# Shaping a nanobody against a YafQ family toxin

The surface this nanobody covers is largely helical, with a strand along one side and greasy patches set among polar and charged side chains. It belongs to a YafQ family toxin from a type II toxin-antitoxin system of Helicobacter.

Target sequence: MRELEYKKSFFKDAQVLAKNGFDLTILNPLLDKLRSGEALESKYKDHQLQGKLKDYREFHLKGDILVLYKITDTMLTLCAIDNHNNLFKRFSK

Starting nanobody: QVQLQESGGGLVQPGGSLRLSCAASGSTDRLYLAGWYRQPPGKQREWVATISDEGSTYYADSVKGRFAISRDNAKNTVYLQMNDLKPEDTAVYYCNAMLRYGFSWGQGTQVTVSS

The two are predicted to dock like this:
């Protein structure tokens, strides 16, 4: 069972979404699966990123909101949660 | 399954004060990022205040200067001190927190400000 870590950037993103009424508890079953080594359902389009971002994975949570994360045998690290355009701007450089 | 439990709600006159508490029911390490939200009658849930893991506080403009969020890590509890209460503060107040293994909402506590 992997440990769960939150990056500071994820804390900031989560606060913004929560202030706008986004229900972050919908993450719970997905985090449980990722911590236990289970695959997410195909609708979440969980996949590894390419190129400079190859150490990252992402999945589609709801609407245009994506979760950016890293995963090892022992650790699940949440890095960001934001819409596609913002994540692209923040991490493509 | 860990649940957050709010307490301290009630009926109060305009200008009065209440202190809300939010504590985890069951086993948990701590509340990482905690906040208070409220749902006025017939309206959407709105953000009120947030306290970070390191203790930084943030407030909605409508409550700034009147409400204070704080935490007691030894008790794993977050508080909302509400002063100078107004009728528009009437709502169900919910706490929300990032926990070690997920996110949780409390069940809510009613605050009614009426003369």
């Amino acid at each position: 069972m992997r440990e769960l870590e939150y990056k500071k950037s994820f804390f900031k993103d989560a606060q913004v979404l929560a202030k706008n009424g986004f229900d972050l508890t919908i993450l719970n079953p997905l985090l449980d699966k990722l911590r236990s080594g289970e695959a997410l359902e195909s609708k979440y389009k969980d996949h590894q990123l390419q190129g400079k971002l190859k150490d990252y994975r992402e999945f589609h949570l709801k609407g245009d909101i994506l979760v950016l994360y890293k995963i090892t045998d022992t650790m699940l690290t949440l890095c960001a949660i934001d819409n596609h355009n913002n994540l692209f701007k923040r991490f493509s450089k | 399954q860990v649940q957050l439990q709010e307490s301290g709600g009630g009926l109060v006159q305009p200008g009065g004060s209440l202190r809300l508490s939010c504590a985890a029911s069951g086993s948990t390490d701590r509340l990482y990022l905690a906040g208070w939200y409220r749902q006025p009658p017939g309206k959407q849930r709105e953000w009120v205040a947030t306290i970070s893991d390191e203790g930084s506080t943030y407030y909605a403009d409508s409550v700034k200067g009147r409400f204070a969020i704080s935490r007691d890590n030894a008790k794993n509890t977050v508080y909302l001190q509400m002063n100078d209460l107004k009728p528009e503060d009437t709502a169900v107040y919910y706490c929300n927190a990032m926990l070690r293994y997920g996110f949780s909402w409390g069940q809510g506590t009613q605050v009614t400000v009426s003369s």

All structures and effects on binding here are computed, not measured. Residues are numbered sequentially along each chain, not by an antibody scheme. Each variant is built on, and compared with, the best design so far, called the baseline.

## Y32G

Does the Y32G variant gain or lose affinity for the target? It is predicted to gain, and becomes the baseline. In CDR1, Tyr32 rests against the target's Phe11, whereas glycine makes no lasting contact. Removing the ring may let the binder settle differently: its Leu33 reaches the target's Ala14 and its Gly102 forms a backbone hydrogen bond to the target's Tyr6, though some packing elsewhere is lost.

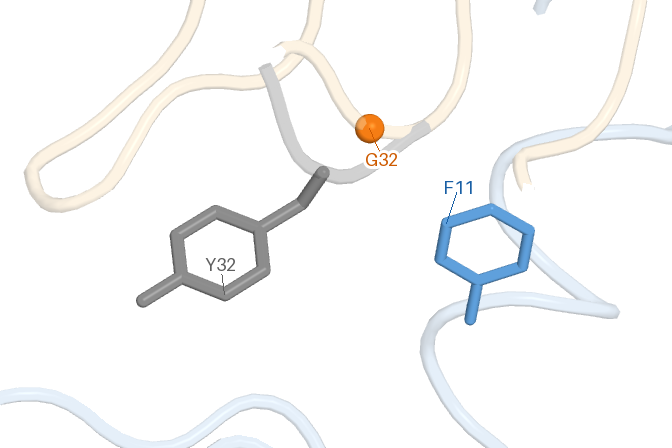
Y32G beside the target's Phe11, with the old side chain gray, the new one orange and target residues blue. These views use one predicted model apiece and draw its polar contacts as dashes; the text follows the consensus of the predictions, so the two can differ.

## Y101D

Does Y101D damage binding? It does; predicted binding suffers. In CDR3, Tyr101 lies against the target's Arg35 and hydrogen-bonds to its Glu3. Aspartate might seem a good partner for arginine, but the variant cannot be placed with confidence, so the cause stays uncertain.

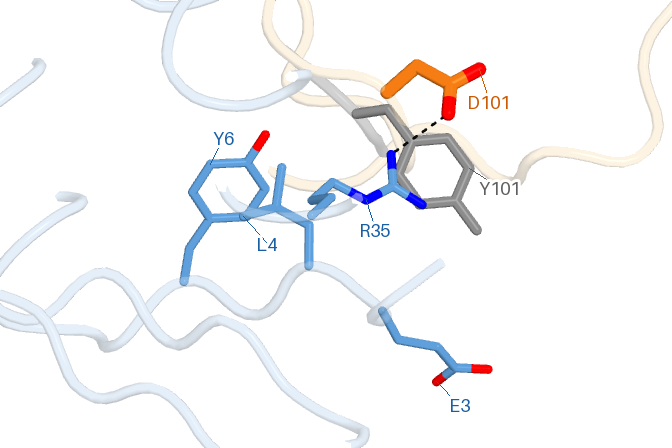
Y101D with the target's Glu3, Leu4, Tyr6 and Arg35.

## M98A

Would M98A help or hurt the interaction? It is predicted to help, and is carried forward. At this CDR3 position, alanine touches the target's Tyr6 and Phe11 just as methionine does. The binder's Phe103 now reaches the target's Phe10, while its Tyr101 loses the bond to Glu3. A methyl group may simply fit better against these rings.

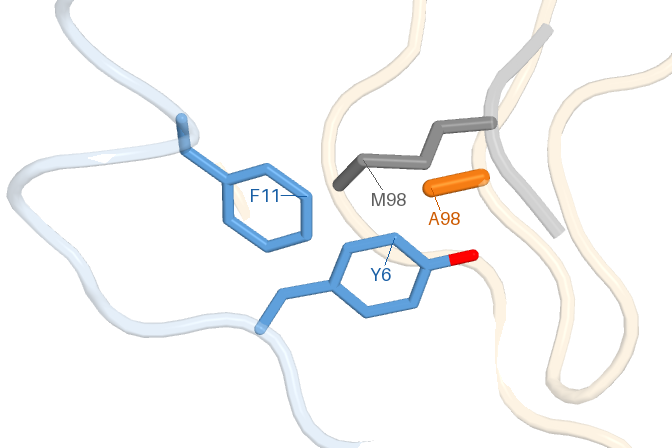
M98A with the target's Tyr6 and Phe11.

## Y101M

Does Y101M hurt or help binding? It hurts in the prediction. The binder's Tyr101 leans on the target's Arg35, while methionine only grazes Leu4, Asp32 and Arg35. A flexible, nonpolar chain may be a poor substitute at this charged edge.

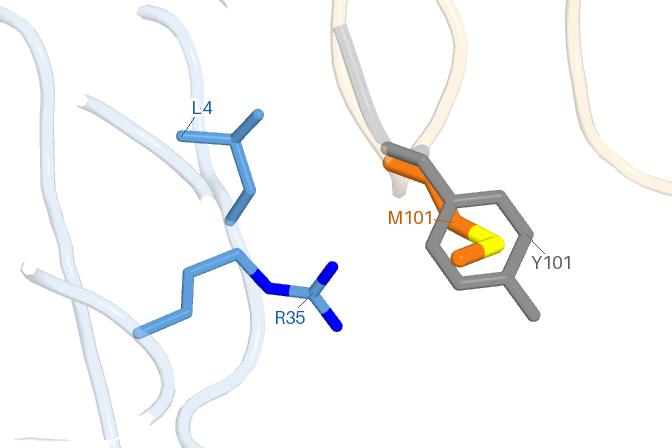
Y101M with the target's Leu4 and Arg35.

## F103L

Does F103L bring about stronger binding? No, predicted binding weakens greatly. In CDR3, Phe103 nestles among the target's Tyr6, Phe10, Leu24, Thr25 and Leu27, and its backbone hydrogen-bonds to Asn28. Leucine yields no reliable pose. Although hydrophobic, it may lack the size and flat shape this pocket needs.

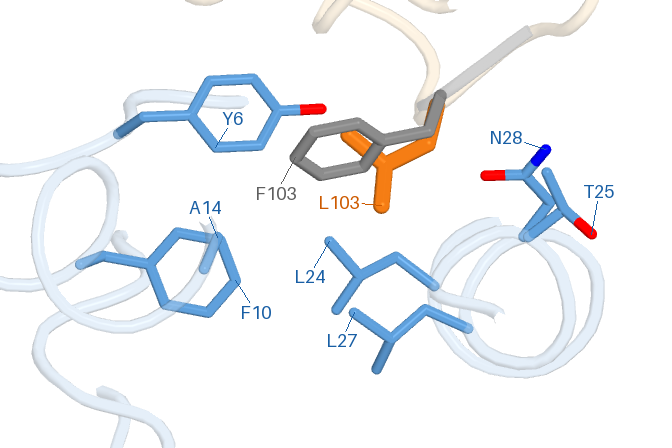
F103L with target residues including Tyr6, Phe10, Leu24 and Leu27.

## F103Y

Does the F103Y variant gain or lose affinity? It loses a great deal of predicted affinity. Tyrosine keeps the ring that the binder's Phe103 sets into the pocket, yet the model finds no dependable placement. The added hydroxyl may be too bulky or too polar for a site lined by the target's Phe10 and Leu24.

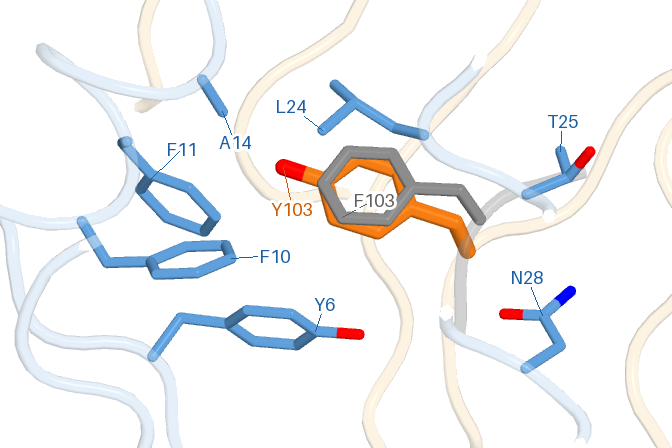
F103Y with target residues including Tyr6, Phe10, Leu24 and Thr25.

## G32T

Does G32T damage binding? It does; modelled binding suffers badly. The binder's Gly32 only brushes the target's Phe11, while threonine presses against it. Both tyrosine and threonine make this contact and fare worse than glycine, which suggests that CDR1 needs clearance or backbone freedom here.

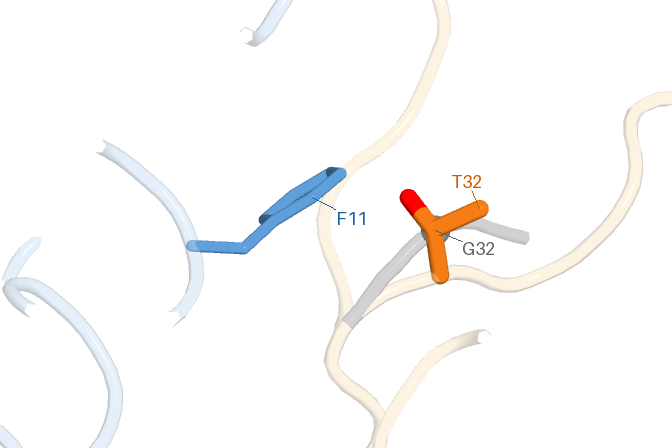
G32T beside the target's Phe11.

## Y58D

Would Y58D help or hurt the interaction? It is expected to help, and joins the baseline. In CDR2, Tyr58 hardly reaches the target's Gln15, whereas aspartate forms a salt bridge with its Lys19. The binder's Thr50 also gains a hydrogen bond to Gln15. Trading an underused ring for a complementary charge plausibly explains the gain.

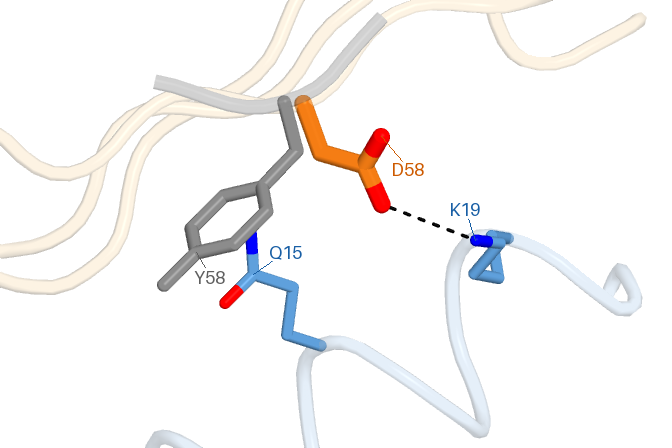
Y58D with the target's Gln15 and Lys19.

## F103P

Does F103P hurt or help binding? It is predicted to hurt severely. The pocket contacts and backbone hydrogen bond of the binder's Phe103 disappear, leaving proline just skimming the target's Asn28. Proline has neither an aromatic ring nor a backbone NH, and either absence could matter.

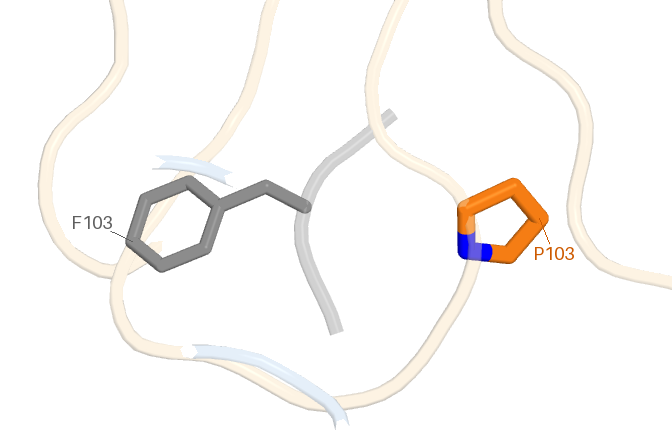
F103P, with the old binder laid onto the new pose and no target residue near enough to be drawn.

## G102V

Does G102V bring about stronger binding? No, computed binding weakens sharply. The binder's Gly102 hydrogen-bonds through its backbone to the target's Tyr6, and with valine the pose becomes uncertain. A branched side chain may crowd the target or disfavor the shape CDR3 takes here.

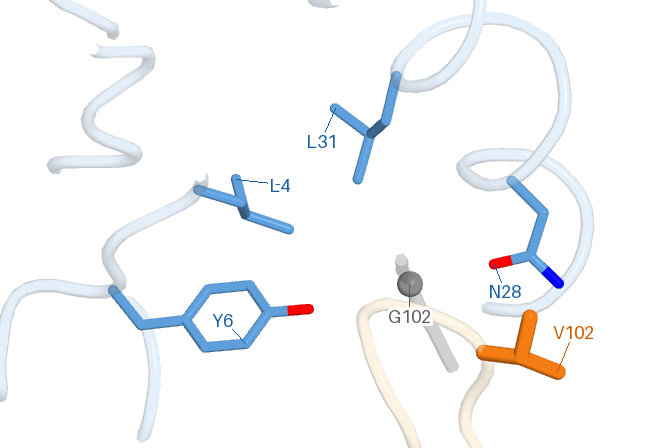
G102V with the target's Leu4, Tyr6, Asn28 and Leu31.

## Y101R

Does the Y101R variant gain or lose affinity? Neither; predicted affinity is about the same, and the baseline keeps Tyr101. Arginine trades tyrosine's packing on the target's Arg35 for glancing contacts with Leu4, Asn28, Asp32 and Arg35. These do not explain why it is tolerated when methionine is not.

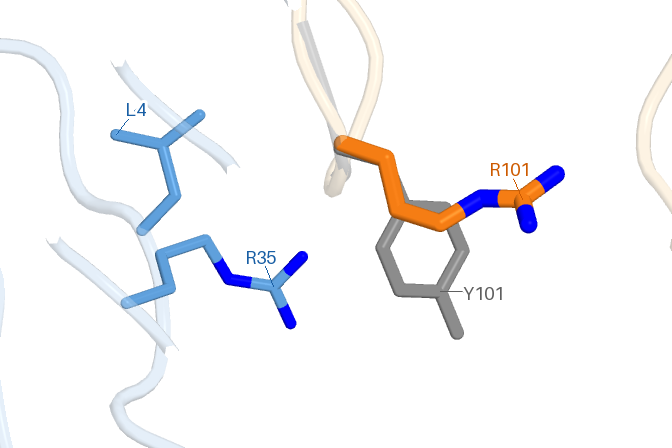
Y101R with the target's Leu4 and Arg35.

## A98M and Y101R

Do A98M and Y101R together damage binding? They do; predicted binding suffers heavily. The binder's Met98 adds the target's Phe10 to its Tyr6 and Phe11 contacts, and Arg101 only grazes Leu4 and Arg35. The backbone bond from the binder's Gly102 to Tyr6 is lost. Since Y101R alone is neutral and alanine has already outdone methionine, Met98 is the likelier cause.

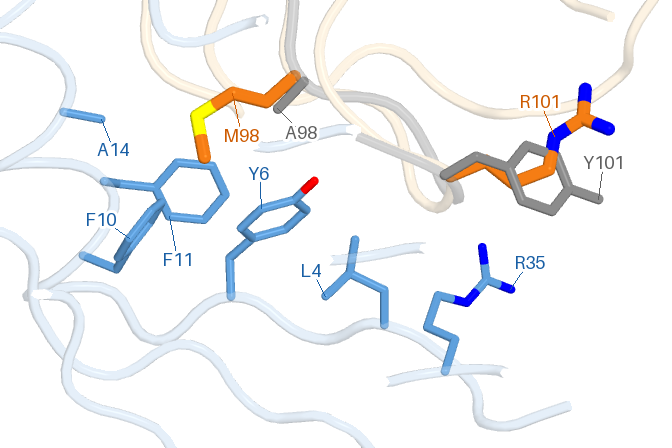
A98M and Y101R with target residues including Tyr6, Phe10, Phe11 and Arg35.

## L33H and G102R

Would L33H with G102R help or hurt the interaction? The pair is predicted to hurt greatly. In CDR1, Leu33 covers the target's Phe11, Ala14 and Gln15, but histidine keeps only Phe11. The binder's Arg102 meets the target's Asn28 and forms a salt bridge with Asp32, yet loses the backbone bond to Tyr6. Several CDR2 contacts also go, and the blame cannot be divided between the swaps.

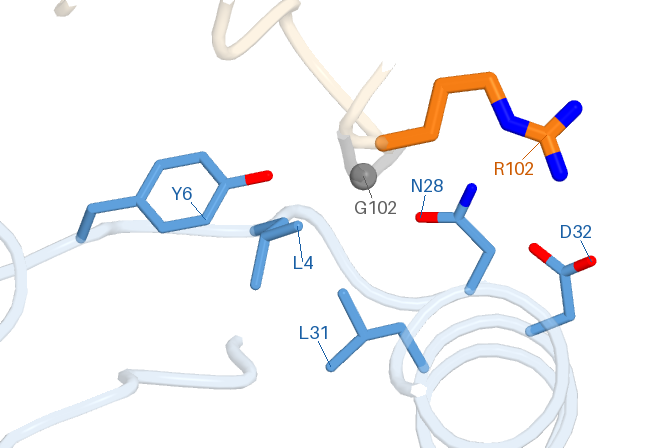
G102R with the target's Leu4, Tyr6, Asn28, Leu31 and Asp32.

## A98L

Does A98L hurt or help binding? It hurts considerably in the model. Like alanine, leucine touches the target's Tyr6 and Phe11. However, the binder's Asp53 comes away from Phe11, its Glu54 from Lys8 and its Phe103 from Tyr6, as though the extra bulk props the interface open.

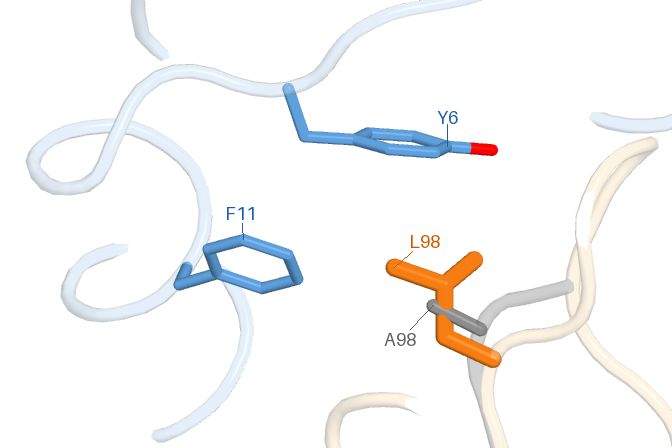
A98L with the target's Tyr6 and Phe11.

## A98P

Does A98P bring about stronger binding? No, predicted binding falls steeply. Proline keeps alanine's contacts with the target's Tyr6 and Phe11, but the binder's Asp53 and Glu54 again lose their packing, and its Trp105 loses a hydrogen bond to the target's Asp23. The rigid ring may distort the base of CDR3.

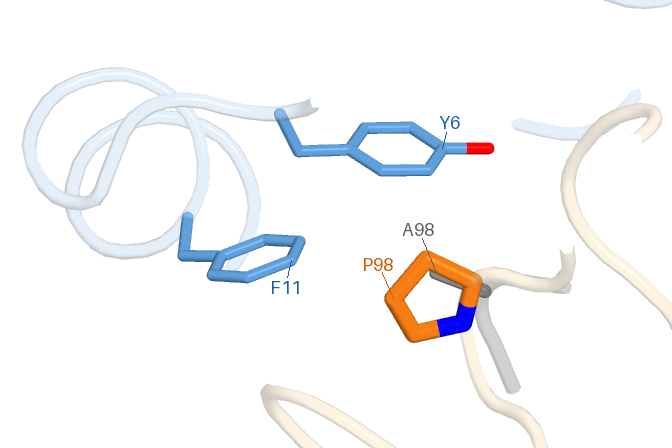
A98P with the target's Tyr6 and Phe11.

## D53Y and A98M

Does the variant with D53Y and A98M gain or lose affinity? It is predicted to lose a great deal. In CDR2, Asp53 sits against the target's Phe11, while tyrosine finds no stable partner. The binder's Met98 again reaches Phe10, and its Glu54 loses the salt bridge to the target's Lys8. Methionine is already suspect, so tyrosine's share is unclear.

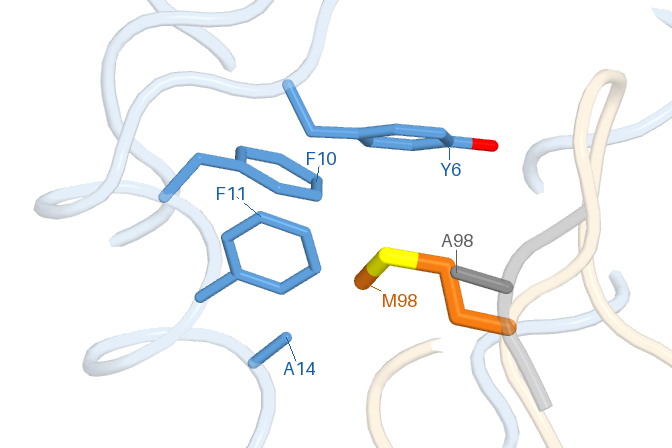
A98M with the target's Tyr6, Phe10, Phe11 and Ala14.

## D53P and Y101R

Do D53P and Y101R together damage binding? They don't; predicted binding improves, and both enter the baseline. The binder's Pro53 keeps aspartate's contact with the target's Phe11, offering a nonpolar ring in place of a charge. Y101R alone is neutral, which points to proline, though D53P is never tried alone. The contacts explain little: the binder's Arg101 sits near the like charge of the target's Arg35, and the salt bridge to Lys8 and hydrogen bond to Asp23 are lost.

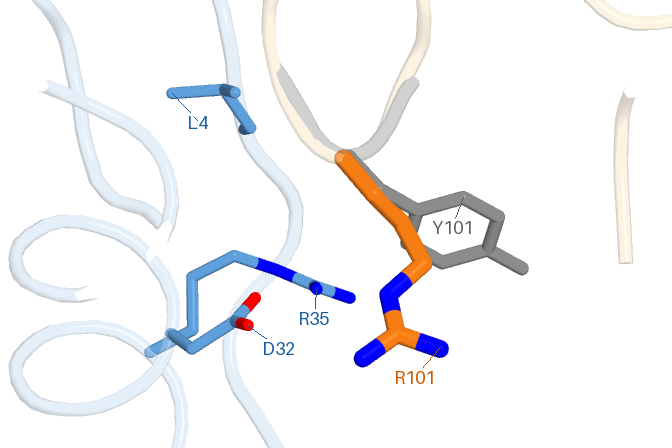
Y101R with the target's Leu4, Asp32 and Arg35.

## G102A

Would G102A help or hurt the interaction? It is expected to hurt badly. Alanine touches the target's Asn28 but loses glycine's backbone bond to Tyr6, and a salt bridge from the binder's Arg100 to the target's Glu3 does not compensate. Even a methyl group seems too much here.

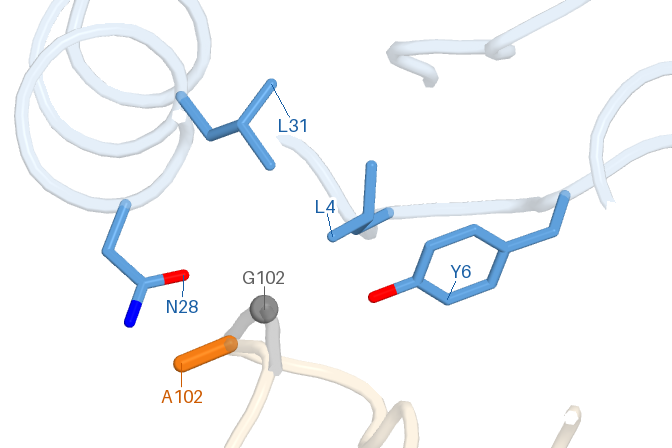
G102A with the target's Leu4, Tyr6, Asn28 and Leu31.

## L33Y

Does L33Y hurt or help binding? It is predicted to hurt substantially. Tyrosine keeps leucine's contacts with the target's Phe11 and Gln15 but loses Ala14, and the binder's framework Trp47 leaves the target's Ala18. As with histidine, a ring may fit this helix less snugly than leucine does.

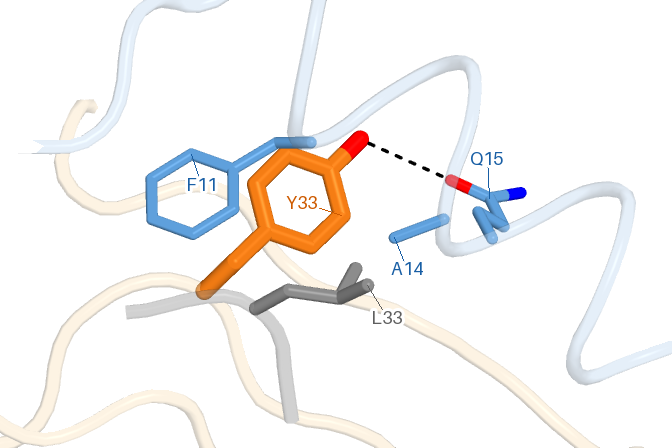
L33Y with the target's Phe11, Ala14 and Gln15.

## What the target wants

The best design carries Y32G, D53P, Y58D, M98A and Y101R. Its interface is confidently modelled, and it is predicted to bind far better than the start.

Final nanobody: QVQLQESGGGLVQPGGSLRLSCAASGSTDRLGLAGWYRQPPGKQREWVATISPEGSTDYADSVKGRFAISRDNAKNTVYLQMNDLKPEDTAVYYCNAALRRGFSWGQGTQVTVSS

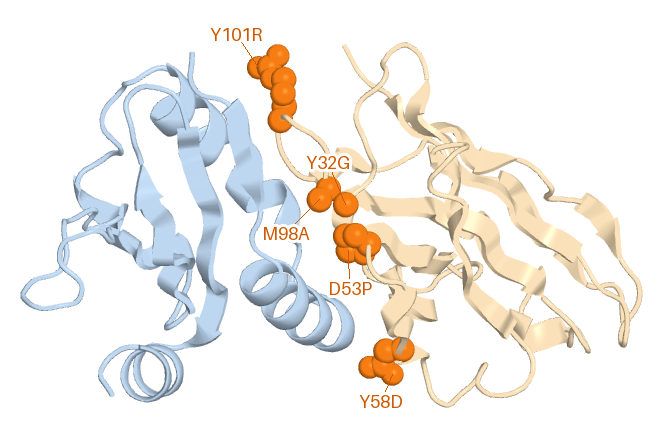
The final complex, with the target pale blue, the binder pale orange and side chains that differ from the start as orange spheres.

In CDR3, the predictions favor phenylalanine at 103, filling the target's pocket around Phe10, Leu24, Thr25 and Leu27. They favor alanine at 98 and glycine at 102, with the backbones of the binder's Leu99 and Gly102 bonding to the target's Tyr6. Position 101 accepts tyrosine or arginine better than aspartate or methionine.

Around the target's Phe11, they favor compact residues on the binder: glycine at 32, leucine at 33 and probably proline at 53. Farther along that helix, an aspartate at binder position 58 complements the target's Lys19.

They disfavor any side chain tried in place of Gly32 or Gly102 on the binder, bulk or proline at 98, aromatic rings at 33, and even close relatives of phenylalanine at 103. An added contact often comes with weaker predicted binding, so judge each swap by how the whole interface responds.